User: A tryptophan sits in a loop of my target, glutaredoxin from Actinomycetota. What does a nanobody need to bind around it?

Target: MSRIQMYTTRWCGYCVRAKALLDSKGLAYEEIHLDDDPAFRQKLFDLTGGWTVPQILIDDRPIGGYTELWRLDREGRLDELLAA

Starting nanobody: QVQLVETGGGLVQPGGSLRLSCTASGFTVSDAIMNWVRQAPGKGLEWLSGIYSDDGETYYADSVKGRFTISRDNAKNTLYLQMNSLQPDDTAVYFCAKADPGSGNPRSLDGYDIWGQGTQVTVSS

Co-folded model of the target and the binder:
């Protein structure tokens, strides 16, 4: 089971960027597609506190979207979180 | 040159109302995800409300739901926060902020790329 989950839609440029970042580090993730749910923003808000895609969770804890993932990676903290 | 300027703060009695305005320069508010955030004395930032760029869907923190209303006037390129039933614990500096389009966390300082300078709201008898 992947420790990383990502909620996405098609036509999402930041989703593409987030997946590319994870792929470049060889990190496995589960992609959860929301394209068929017209109410997905409210569901994302209830689940994560955010309403945009992507929403990324590590060990079931929301960390945010692409910007938050990118910052964790640049700070070296992504590897630390996953080492635990 | 990108700028956000808040106005409309002031002193109000408990139970009163205020309407905050936030005028944007250098970008169109309806193209952005806009938010209101406050900071009470000695406390961290508290996200209050957001309005989505396309359809104008609105979201509220539980602490202000039912009392505060976010809106925008695209002709004036201005964001508003209507605050009703104000109480002393609503005393804070209120900021409008433009979300970073790549951010997924409205409660993080890193989630905003443009901040206003803030407007003081004081609720006291």
């Amino acid at each position: 089971m992947s420790r990383i989950q990502m909620y996405t839609t098609r036509w999402c440029g930041y989703c593409v960027r987030a997946k590319a970042l994870l792929d470049s580090k060889g990190l496995a993730y589960e992609e959860i597609h929301l394209d068929d749910d017209p109410a997905f923003r409210q569901k994302l808000f209830d689940l994560t506190g955010g309403w945009t895609v992507p929403q990324i969770l590590i060990d079931d804890r929301p960390i945010g979207g692409y910007t938050e993932l990118w910052r964790l990676d640049r700070e070296g903290r992504l590897d630390e979180l996953l080492a635990a | 040159q990108v700028q956000l300027v808040e106005t409309g703060g002031g002193l109000v009695q408990p139970g009163g109302s205020l309407r905050l305005s936030c005028t944007a320069s250098g970008f169109t508010v309806s193209d952005a995800i806009m938010n209101w955030v406050r900071q009470a004395p000695g406390k961290g930032l508290e996200w209050l409300s957001g309005i989505y760029s396309d359809d104008g869907e609105t979201y509220y923190a539980d602490s202000v739901k039912g009392r505060f209303t976010i809106s925008r006037d695209n002709a004036k390129n201005t964001l508003y926060l209507q605050m009703n039933s104000l109480q002393p614990d609503d005393t804070a500096v209120y900021f409008c902020a433009k979300a970073d389009p790549g951010s997924g966390n409205p409660r993080s300082l890193d989630g905003y790329d443009i901040w206003g300078q803030g407007t003081q709201v004081t609720v006291s008898s």

Expert: That is target W51, which nanobody I33, Y52 and Y59 lie against. All structures and outcomes here are computed predictions, plausible but unconfirmed by measurement.

User: In the nanobody, Y59 rests on target R41, F45 and W51, G102 hydrogen-bonds to the backbone of target Y66 and T67, and D110 forms a salt bridge with target R71. Is binding impaired by Y59→L/G102→V/D110→R?

Expert: Yes, it is predicted to be impaired, and the mutant has no reliable pose. Arginine may repel target R71, but any of the substitutions could be responsible.

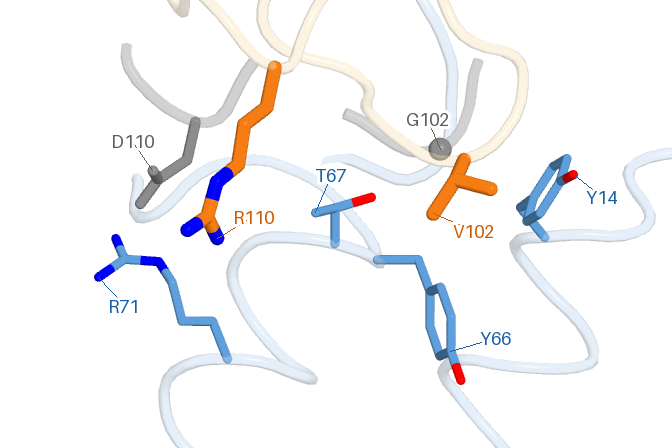
G102→V/D110→R beside target Y14, Y66, T67 and R71, with old side chains gray, new ones orange and target residues blue. Each close-up shows one of several predicted models, with close polar atoms joined by dashes; a bond that most other predictions lack is treated as absent in the text.

User: P106 in CDR3 lies against target G49 and G50. Would P106→G disrupt binding?

Expert: Yes, modelled binding is disrupted, with no dependable placement. Glycine probably gives up both the ring's packing and its stiffness.

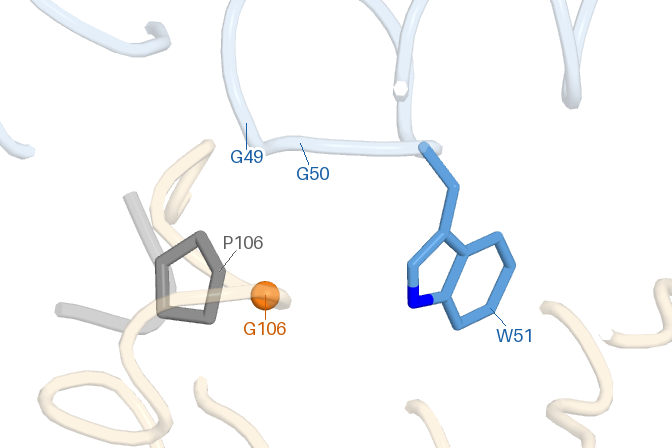
P106→G beside target G49, G50 and W51.

User: Y52 in CDR2 contacts target R41 and W51. Does the Y52→F mutant bind less well than the baseline?

Expert: Yes, less well in the prediction. Only a hydroxyl is removed, and with the pose uncertain, the contacts don't explain the loss.

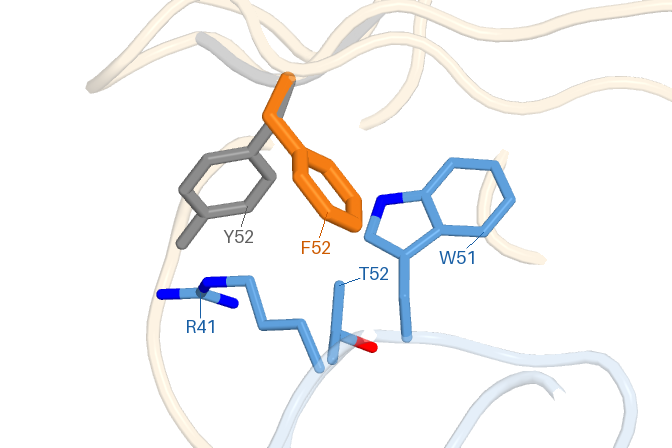
Y52→F overlaid on the earlier pose, near target R41, W51 and T52.

User: R107 in CDR3 has no lasting target contact. Is binding diminished in the R107→V mutant?

Expert: Yes, computed binding is diminished, and no clear pose emerges. An indirect effect on loop shape is possible.

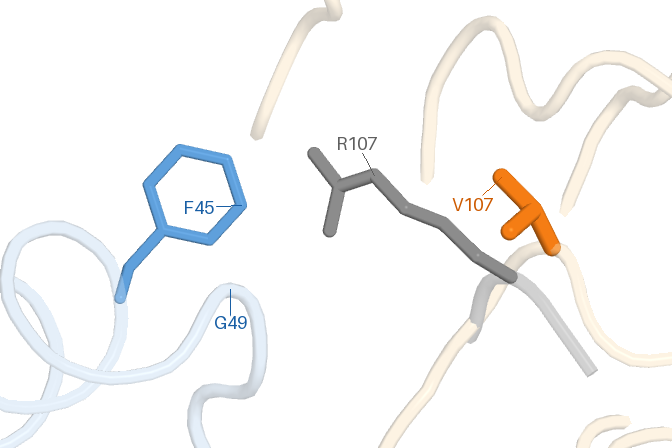
R107→V overlaid on the earlier pose, near target F45 and G49.

User: G102 in CDR3 pairs its backbone with target Y66 and T67. Is binding impaired by G102→L alone?

Expert: Yes, predicted binding is impaired and the placement is uncertain. Such a close approach to the target helix may leave no room for a side chain.

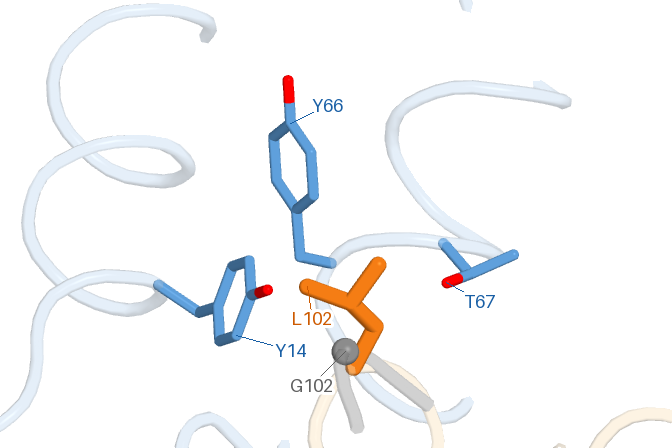
G102→L beside target Y14, Y66 and T67.

User: N35 in CDR1 grazes target W51, G102 holds that helix, and S103 hydrogen-bonds to target T52, T67 and E68. Would N35→S/G102→T/S103→F disrupt binding?

Expert: Yes, disruption is expected, with no settled pose. Added bulk may disturb CDR3's hydrogen bonds, though the effects can't be separated. The starting design remains the baseline.

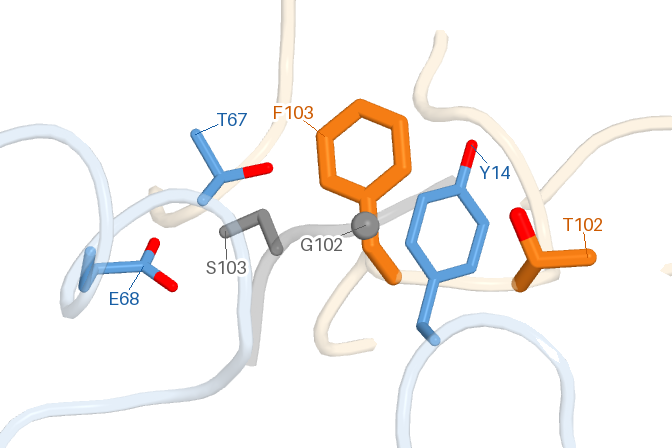
G102→T/S103→F overlaid on the earlier pose, near target Y14, T67 and E68.

User: Y52 leans on target R41 and W51, E57 in CDR2 brushes target R41, and D100 in CDR3 hydrogen-bonds to target T67. Does Y52→S/E57→Y/D100→L bind less well than the baseline?

Expert: No, it is predicted to bind far better and becomes the baseline. S52 hydrogen-bonds to target W51, Y57 has no stable contact, and L100 skims target T67 and R71. Backbone hydrogen bonds appear from P101 to target T67 and from D110 to target R71. This mutant alone can't show which substitution helps.

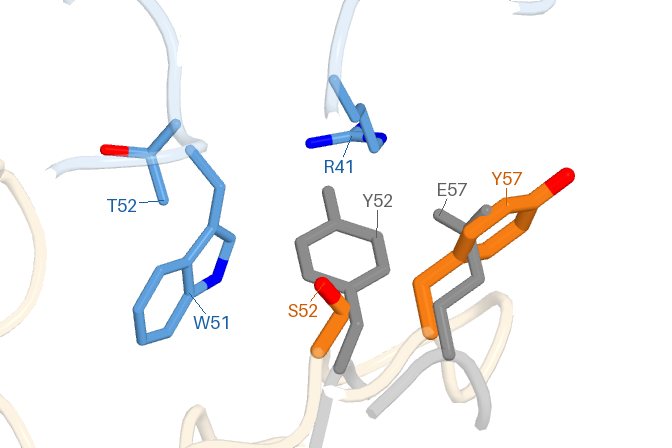
Y52→S/E57→Y beside target R41, W51 and T52.

User: S52 now bonds to target W51. Is binding diminished in the S52→Y mutant?

Expert: Yes, greatly diminished in the model, with no trustworthy pose. Serine therefore matters in this background, perhaps because a ring crowds target W51.

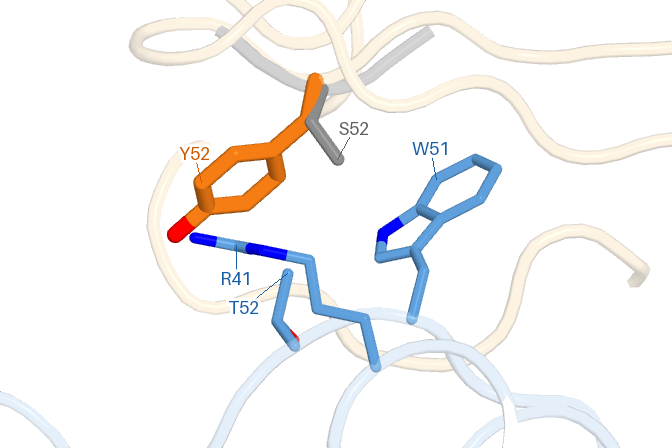
S52→Y beside target R41, W51 and T52.

User: P106 now lies against target G49, G50 and W51. Is binding impaired by P106→G on this baseline?

Expert: Yes, predicted binding is severely impaired, and the pose is again unresolved. The loop seems to need proline in both backgrounds.

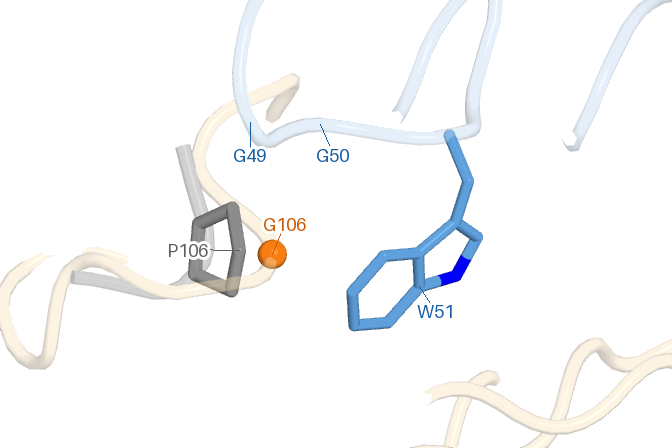
P106→G near target G49, G50 and W51.

User: Y57 has no consistent partner on the target. Would Y57→S disrupt binding?

Expert: No, it enhances modelled binding and is kept. S57 grazes target R41, and Y59 gains packing against target Q42, although R107 loses a hydrogen bond to the backbone of target G49. A smaller neighbour may let Y59 settle better.

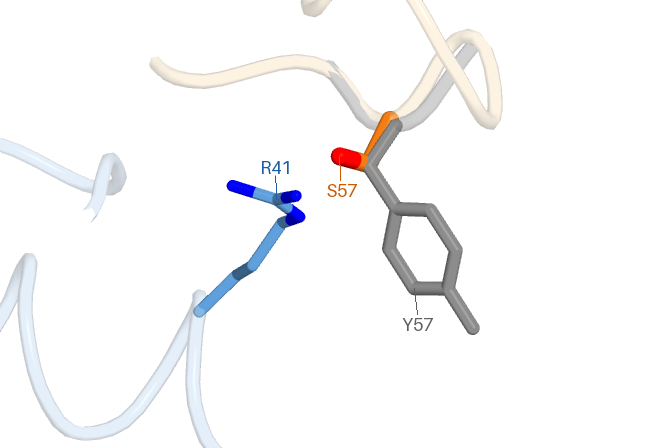
Y57→S beside target R41.

User: L100 only skims target T67 and R71. Does the L100→D mutant bind less well than the baseline?

Expert: No, it is computed to bind better, so aspartate returns to the baseline. It packs against and hydrogen-bonds to target T67, while bonds from the backbones of P101 to target T67 and N105 to target E68 are lost. This polar spot seems to suit a carboxylate better than leucine.

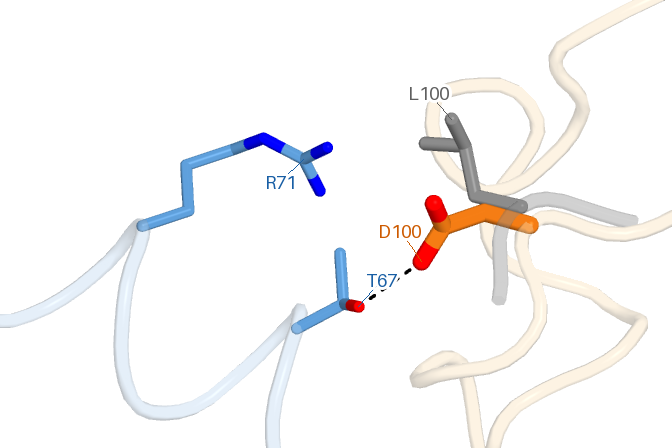
L100→D beside target T67 and R71.

User: N105 in CDR3 rests against target E68. Is binding diminished in the N105→K mutant?

Expert: Yes, predicted binding is sharply diminished. Lysine contacts target G64 and E68, but D110 loses its backbone hydrogen bond to target R71. Despite the complementary charge, the longer side chain may shift the loop.

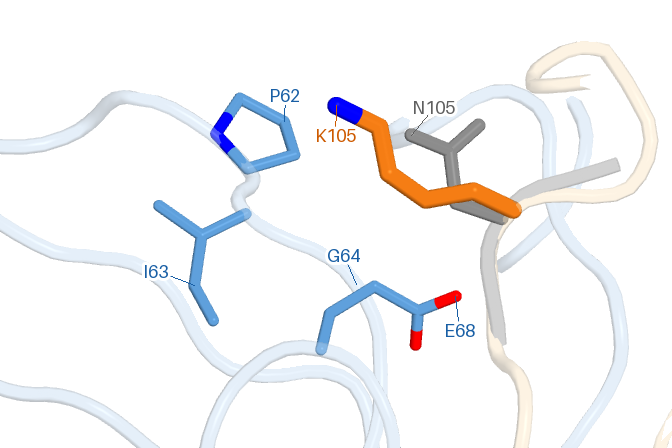
N105→K beside target P62, I63, G64 and E68.

User: The nanobody's own G50, in CDR2, brushes target W51. G102 bonds to target Y66 and T67, and D110 to target R71. Is binding impaired by G50→L/G102→A/D110→M?

Expert: Yes, heavily impaired in the prediction, with no reliable placement. Crowding at nanobody position 102 would fit the earlier mutants, but isn't isolated here.

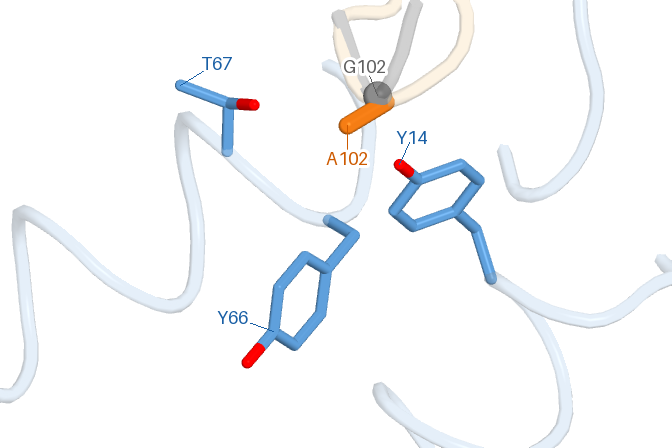
G102→A beside target Y14, Y66 and T67.

User: In CDR3, G104's backbone hydrogen-bonds to target Q55 and E68, P106 covers the target's tryptophan loop, and L109 has no regular contact. Would G104→P/P106→L/L109→R disrupt binding?

Expert: Yes, severe disruption is expected, and the pose is unclear. Adding one proline and removing another could reshape CDR3, though arginine may contribute too.

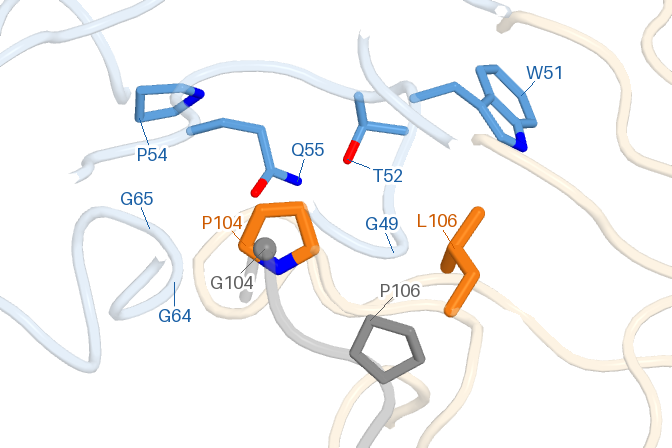
G104→P/P106→L near target G49, W51, T52, Q55 and G65.

User: S52 by now only grazes target R41 and W51. S103 bonds to target T52, T67 and E68, and P106 still meets the tryptophan loop. Does S52→P/S103→N/P106→K bind less well than the baseline?

Expert: Yes, far less well in the model, with no convincing pose. Losing P106 might suffice, but the other substitutions confound that reading.

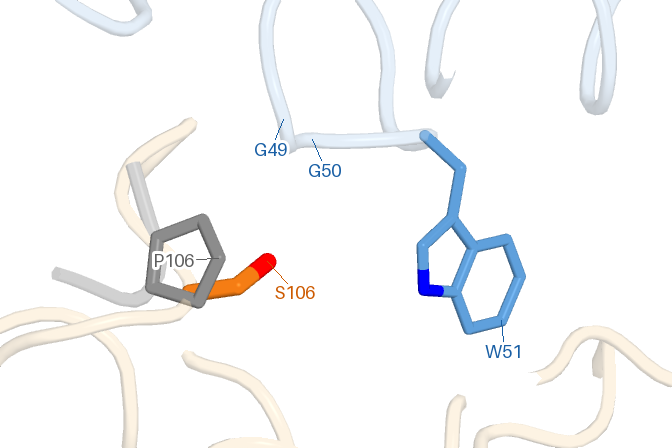
P106→S beside target G49, G50 and W51.

User: And taking that position alone, where proline meets target G49, G50 and W51, is binding diminished in the P106→S mutant?

Expert: Yes, computed binding is greatly diminished, and the placement is uncertain. In the order of testing, this single substitution comes just before S52→P/S103→N/P106→K, on the same baseline. Like glycine, serine probably can't replace the ring's packing and rigidity.

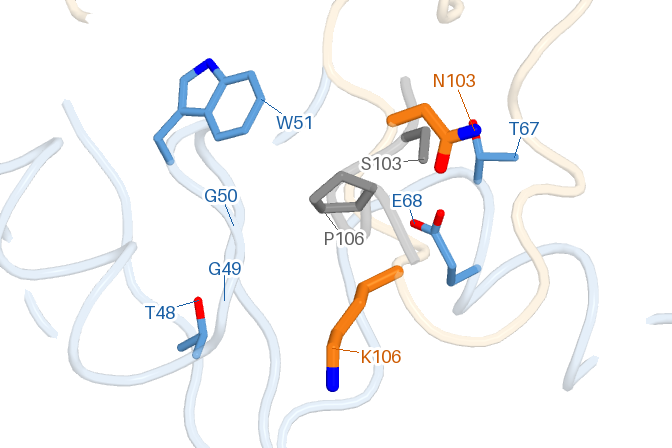
S103→N/P106→K overlaid on the earlier pose, near target G49, G50, W51, T67 and E68.

User: In CDR2, G50 lightly touches target W51 and D55 brushes target R41, while G104 bonds to target Q55 and E68. Is binding impaired by G50→W/D55→S/G104→Q?

Expert: Yes, predicted binding is strongly impaired, with no firm pose. Replacing glycines with large residues may crowd the interface, though no single substitution can be blamed.

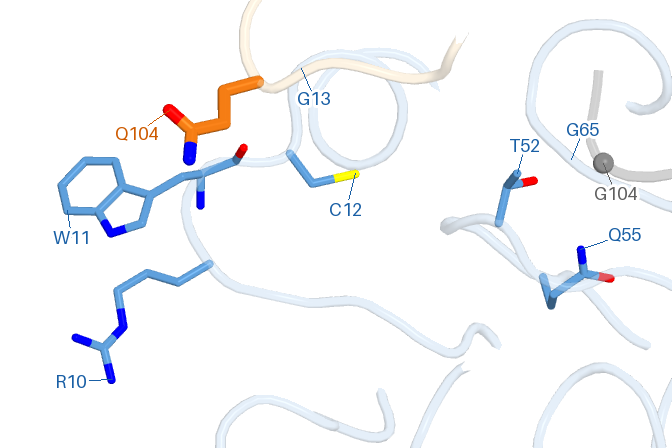
G104→Q overlaid on the earlier pose, near target W11, C12, T52, Q55 and G65.

User: Which design comes out best, and what does this target want?

Expert: The best carries Y52→S/E57→S and is predicted to bind far better than the start.

Final nanobody: QVQLVETGGGLVQPGGSLRLSCTASGFTVSDAIMNWVRQAPGKGLEWLSGISSDDGSTYYADSVKGRFTISRDNAKNTLYLQMNSLQPDDTAVYFCAKADPGSGNPRSLDGYDIWGQGTQVTVSS

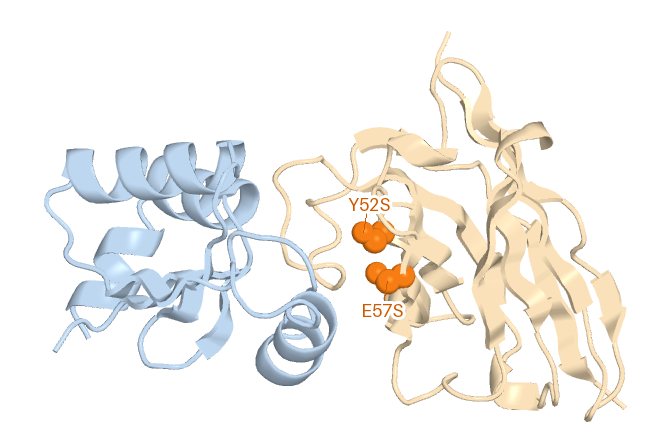
The final complex, with the target pale blue, the nanobody pale orange and side chains differing from the start as orange spheres.

The predictions favor hydrophobic packing around target W51 from nanobody I33, framework W47, Y59 and P106, with W47 and Y59 also covering target F45. Nearby, they favor small serines at nanobody positions 52 and 57, and the acidic D54 forms a salt bridge with target R41.

In CDR3, they favor aspartate at 100 against target T67, glycine at 102 for backbone bonds to the target helix, and proline at 106. P101 rests on target Y14, S103 and G104 supply hydrogen bonds around target T52, Q55, T67 and E68, and D110 bonds to target R71.

They disfavor aromatic rings at nanobody position 52, a side chain at 102, lysine at 105 and replacing P106. Bulk at 50, 103 or 104 and replacing D110 also look risky, though those appear only in combined mutants.